# Fitting a helical minibinder to PAP11

The site on PAP11 posed a problem of mixed chemistry. A helix interleaved aromatic and aliphatic side chains with lysines and glutamate, while the neighbouring strands and loops offered tryptophan, leucines, prolines and backbone polar groups. A binder had to cover the greasy surfaces while leaving polar atoms either paired or in water.

The target was probable plastid-lipid-associated protein 11, chloroplastic (PAP11), from Arabidopsis thaliana. The binder was a 120-residue helical protein that met it through helices 3 and 4. All structures and effects described here were computed, and none was confirmed by experiment.

Target sequence: CSIFANPAQRAKRKLLELISEEDRGLRTQKDPKKRDEIVNAIESMTVIGRSSITTDDSLSATWRLLWTTEKEQLFIIEKAGLFGTTAGDVLQVIDVNKRILNNVITFPPDGVFFVRSDIDIASPQRVNFRFNSAVLRGKNWELPLPPFGKGWFENVYMDGEIRVAKDIRGDYLIVDRAPYNWTESFV

Starting binder sequence: SPEEKLEEALEKLLEELWRLAAALEKETDPLEKAKALLRIAKALARIAVYEDRAGNYQEALDLYFQAIDALFRAVFELELALEQETDPSRREQLERLIKELEDKISEYMERAYQLFEKLS

Each mutant was built on and compared with the parent sequence, meaning the best design up to that point. Residues belong to the binder unless marked as the target's.

## Facing the target helix

The first mutant carried S106I in helix 4, where serine had only grazed target L82. Introducing it was predicted to lower binding sharply, and the starting sequence was kept. The complex could not be placed reliably, so no contacts explained the loss. A rigid, β-branched side chain may have fitted poorly at this edge.

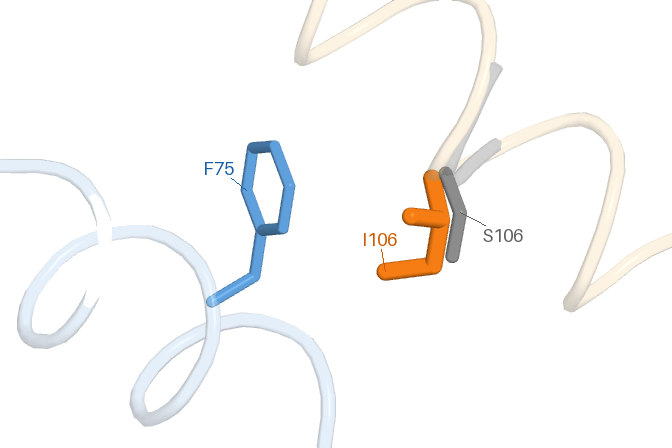
S106I near target F75, with the old binder overlaid on the new pose; the old side chain is gray, the new one orange and target residues blue. Dashes in these pictures mark polar contacts in a single prediction; the text counts only contacts that most of the models share.

The next mutant combined Q58N and F76N in helix 3. Q58 had brushed target L143, while F76 had rested against target K71, E72 and F75. Against the parent sequence, modelled binding was far weaker, and the pair was dropped. No dependable binding geometry emerged. Losing the broad F76 ring was the likelier cause, although this mutant did not separate the replacements.

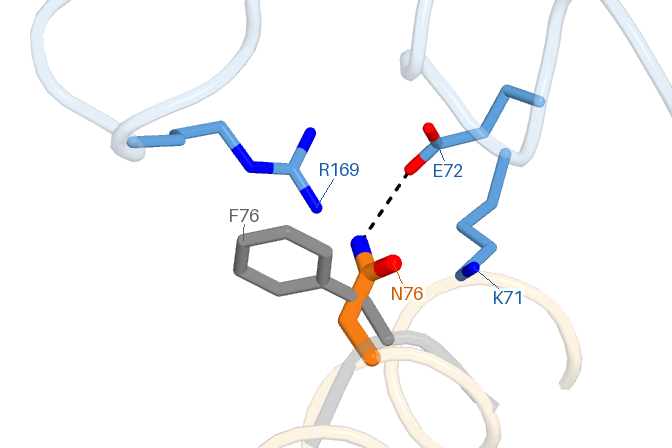
F76N with target K71, E72 and R169, the old binder overlaid on the new pose.

A22E in helix 1 was paired with S106R. A22 had made no lasting target contact, and S106 had lain just within reach of target L82. The pair registered a predicted affinity gain and was carried forward. E22 also lacked a steady partner and R106 only skimmed target L82, so the contacts did not explain the gain, and neither replacement could be credited alone.

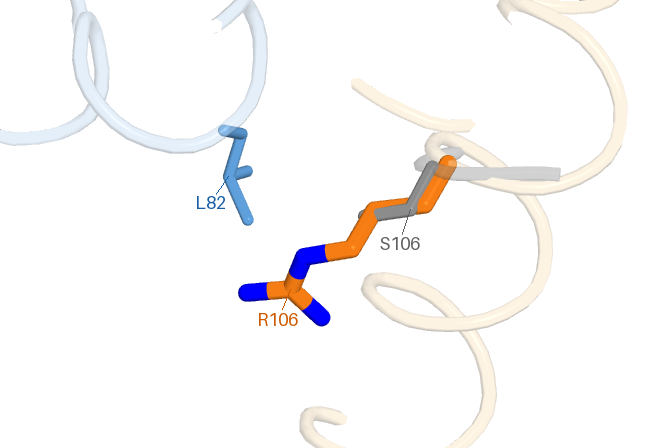
S106R beside target L82.

F76V, made alone, replaced the ring that had lain across target K71, E72 and F75. Engineered into the parent sequence, it greatly loosened predicted binding, and F76 stayed. The binder had no well-defined placement. Valine was hydrophobic, yet fared like the earlier mutant carrying asparagine, suggesting that this position needed the reach or flat face of a ring.

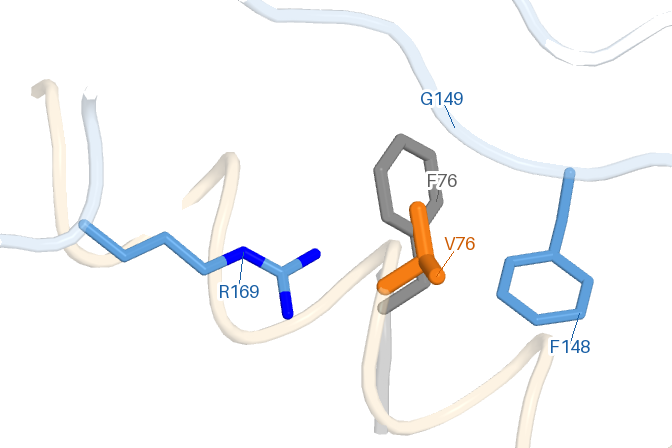
F76V with target F148, G149 and R169, the old binder overlaid on the new pose.

## Along binder helix 3

D69F replaced an aspartate that had made only glancing contact with target L145 and P146. The replacement boosted computed affinity and joined the parent sequence. F69 settled against both residues. Leucine and proline side chains offer a carboxylate nothing in return for the water it sheds, so a phenyl ring was probably the better cover for this nonpolar patch.

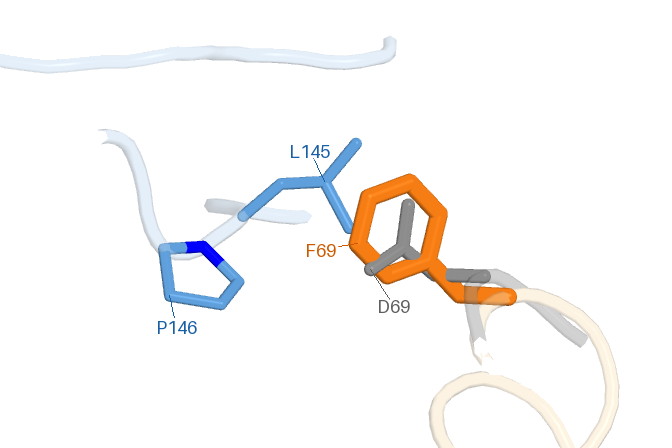
D69F with target L145 and P146.

L80Q changed a leucine at the fringe of target K71. For this mutant, predicted affinity fell relative to the parent sequence, and L80 was retained. Q80 formed a hydrogen bond to target K71, but E79 lost its packing against target F75. A surface hydrogen bond competes with water, and this one may have been worth less than the packing given up.

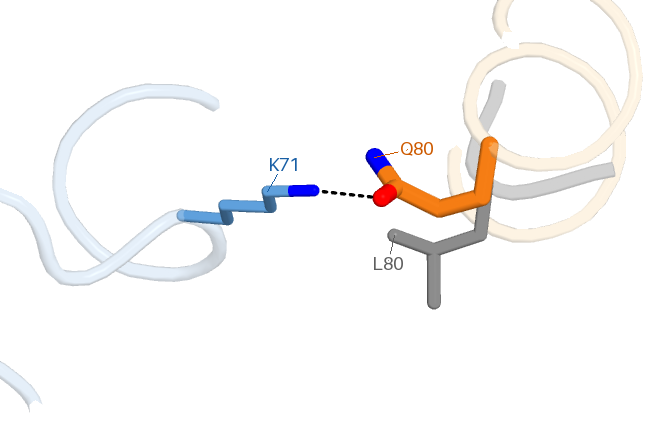
L80Q beside target K71.

F72L altered a residue nestled among target F75, I76, K79 and F83. Introducing it was expected to lower binding, so F72 remained. Leucine still reached target F75 and F83 but lost target I76 and K79. Added contacts from F69 to target L136 and L143 did not compensate. The smaller side chain apparently left this part of the helix surface underfilled.

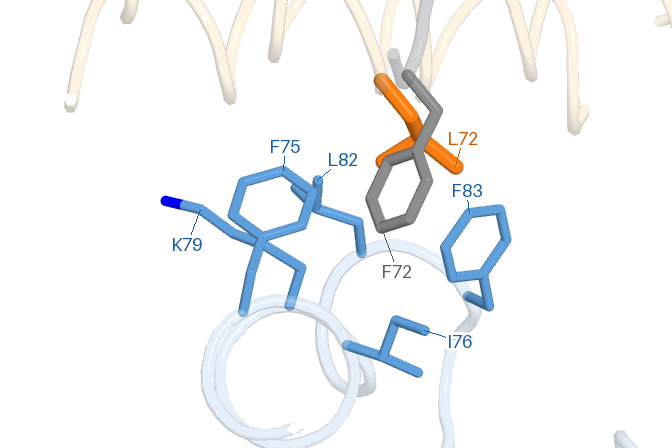
F72L with target F75, I76, K79, L82 and F83.

## The target's tryptophan loop

F116E lay near the end of helix 4. F116 had leaned on target W141 in the starting complex but had no consistent contact in the parent sequence. Compared with that parent, the mutant's modelled binding was stronger, and E116 was adopted. The glutamate both packed against target W141 and hydrogen-bonded to it. Elsewhere, W18 and A21 reached target P146 and F72 reached target L82, while I105 left target F83. A carboxylate can accept a hydrogen bond from the indole NH, which plausibly anchored this end of the binder as phenylalanine could not.

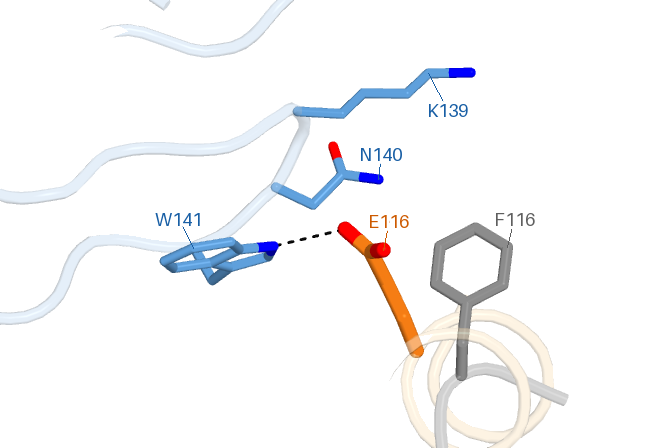
F116E with target K139, N140 and W141, the old binder overlaid on the new pose.

## Across the target's strand and helix

D62V and F72Q came together. D62 had grazed target L143, and F72 had contacted target F75, I76, K79, L82 and F83. The pair was flagged for a large predicted affinity loss and set aside. V62 still scarcely met target L143, while Q72 kept only target F75 and F83. F65 also lost target L143, although new contacts appeared elsewhere, including R73 against target F148. A polar amide in the hydrophobic seat of F72 was the likeliest cause, consistent with the sensitivity shown by F72L.

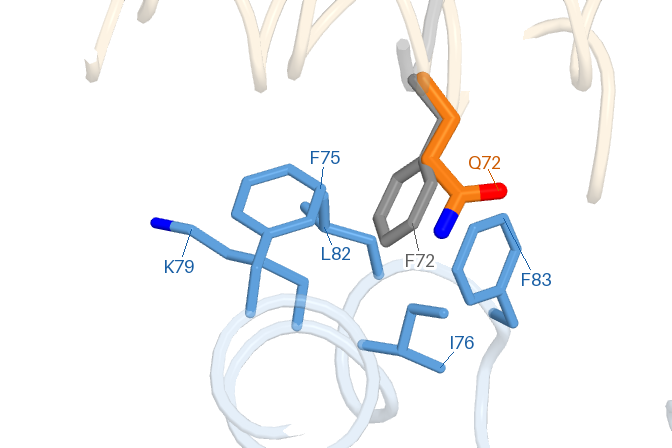
F72Q with target F75, I76, K79, L82 and F83.

D62Y and F72Y changed the same positions, one marginal to target L143 and the other seated on the target helix. Built into the parent sequence, they loosened predicted binding and were not kept. Y62 lay against target L143, and Y72 held target F75, I76 and F83 but lost target K79 and L82. F65 parted from target L143, and E116 lost its packing on target W141. The added hydroxyl at 72 or the bulk at 62 may have shifted the fit, but their effects could not be separated.

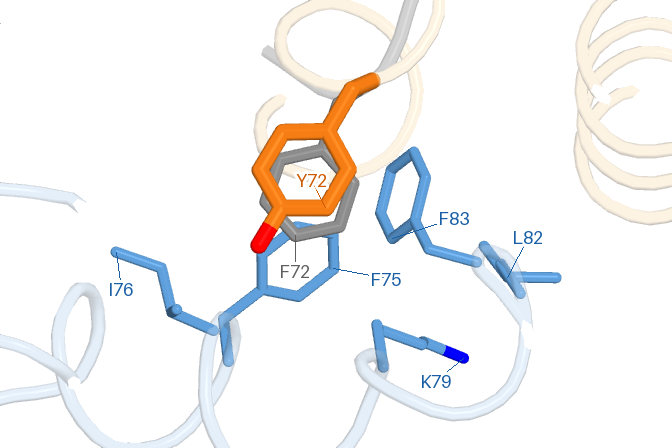
F72Y with target F75, I76, K79, L82 and F83.

F69L was combined with E102Y. F69 had covered target L145 and P146, while E102, in helix 4, had formed a salt bridge with target K79 and touched target L82. The two replacements severely compromised computed affinity, and the parent sequence stood. The resulting pose was too uncertain to read. Shrinking the side chain at 69 and removing the charge at 102 could each have contributed.

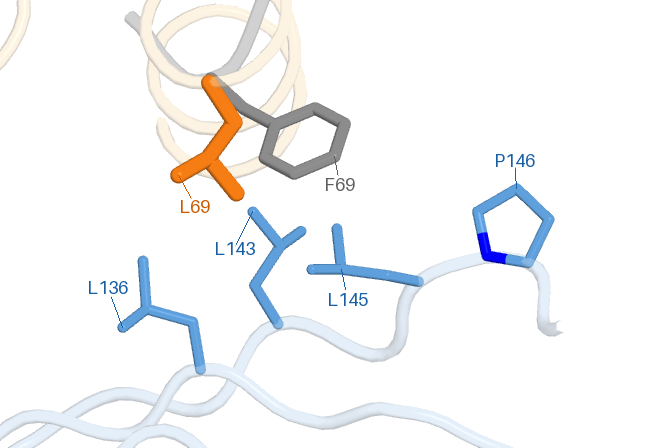
F69L with target L136, L143, L145 and P146.

D62L and V75L replaced the aspartate bordering target L143 and a valine resting on target F75. For this mutant, predicted affinity rose, and both replacements entered the parent sequence. L62 packed against target W141 and L143, and L75 stayed on target F75. L61 gained target W141, F65 exchanged target L143 for target L136, and R73 traded a salt bridge with target E72 for contact with target F148. Leucine at 62 may have offered more reach than valine with less bulk than tyrosine. However, no replacement there was tested alone, and L75, a better helix former than valine, could also have helped.

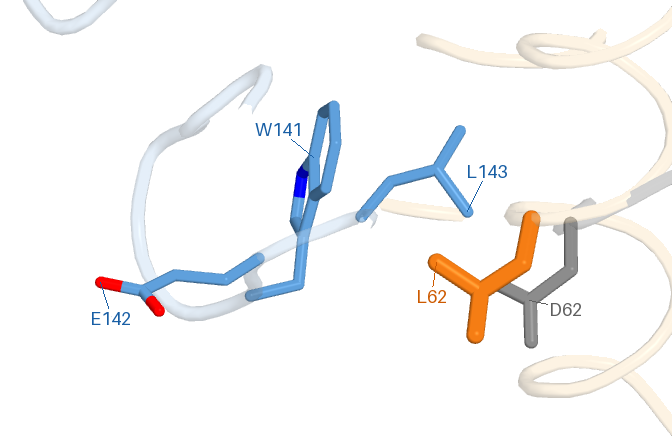
D62L with target W141, E142 and L143.

F72M was paired with E116Y. F72 had sat against target F75, I76, K79 and F83. E116 had touched target K139 and W141, hydrogen-bonding to the lysine's backbone and to the tryptophan. Introducing the pair was predicted to lower binding steeply, and neither was retained. M72 lost target I76, and Y116 found no stable partner. L61, L62 and F65 also shed contacts around the target's strands and tryptophan loop. Both halves of the interface probably suffered, in line with the earlier single replacements at these positions.

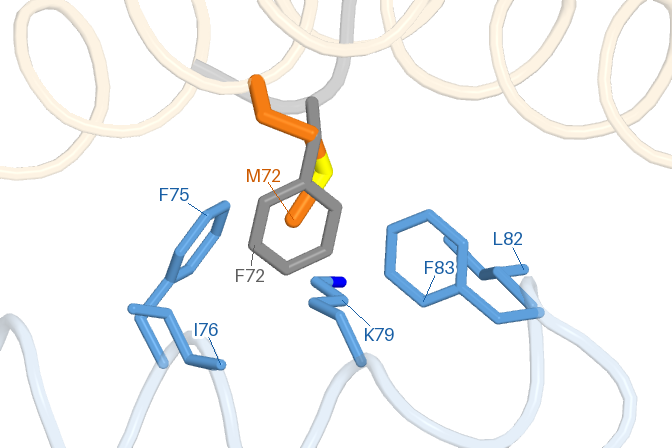
F72M with target F75, I76, K79, L82 and F83.

E79V changed a helix 3 glutamate that lay against target F75 in the parent sequence. Beside that parent, the mutant's modelled binding was weaker, and E79 was kept. V79 still touched target F75, so the local contact did not explain the decline. Farther away, Y113 gained target F83, but W18 lost target L145 and P146, and A21 lost target P146. The β-branched valine may have tilted the binder enough to lift helix 1 away.

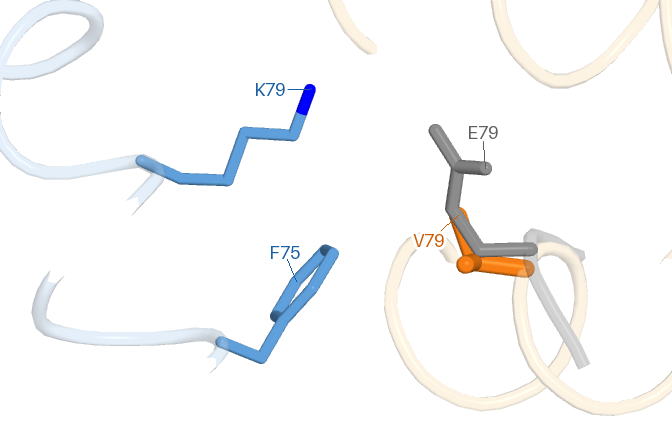
E79V with target F75 and K79.

## The whole interface

The best design was the mutant that added D62L and V75L to A22E, S106R, D69F and F116E. It was predicted to bind far better than the starting sequence, with a confidently modelled interface.

Final binder sequence: SPEEKLEEALEKLLEELWRLAEALEKETDPLEKAKALLRIAKALARIAVYEDRAGNYQEALLLYFQAIFALFRALFELELALEQETDPSRREQLERLIKELEDKIREYMERAYQLEEKLS

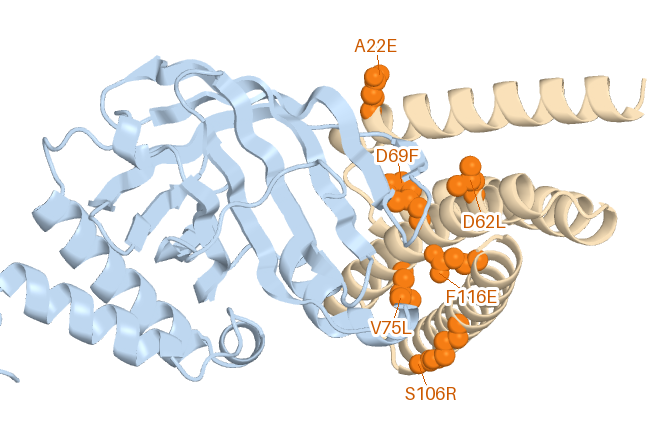
The final complex, with the target pale blue, the binder pale orange and side chains that differ from the start as orange spheres.

The predictions favored an aromatic face on helix 3, with F72 and F76 on the target helix and F69 over target L145 and P146. Hydrophobic neighbours extended it: L61, L62 and F65 gathered around target W141, L75 met target F75, and I68, I105 and M109 surrounded target F83. From helix 1, W18 and A21 also covered target P146.

At the margins, the favored design placed glutamates beside specific partners. E116 hydrogen-bonded to target W141 and the backbone of target K139, while E83 and E102 formed salt bridges with target K71 and K79, respectively.

The predictions disfavored smaller side chains at 72 and 76, aspartate at 69, aromatic rings at 116, valine at 79, glutamine at 80 and isoleucine at 106. No mutant lacking F72 or F76 matched its parent, making these rings the first to preserve.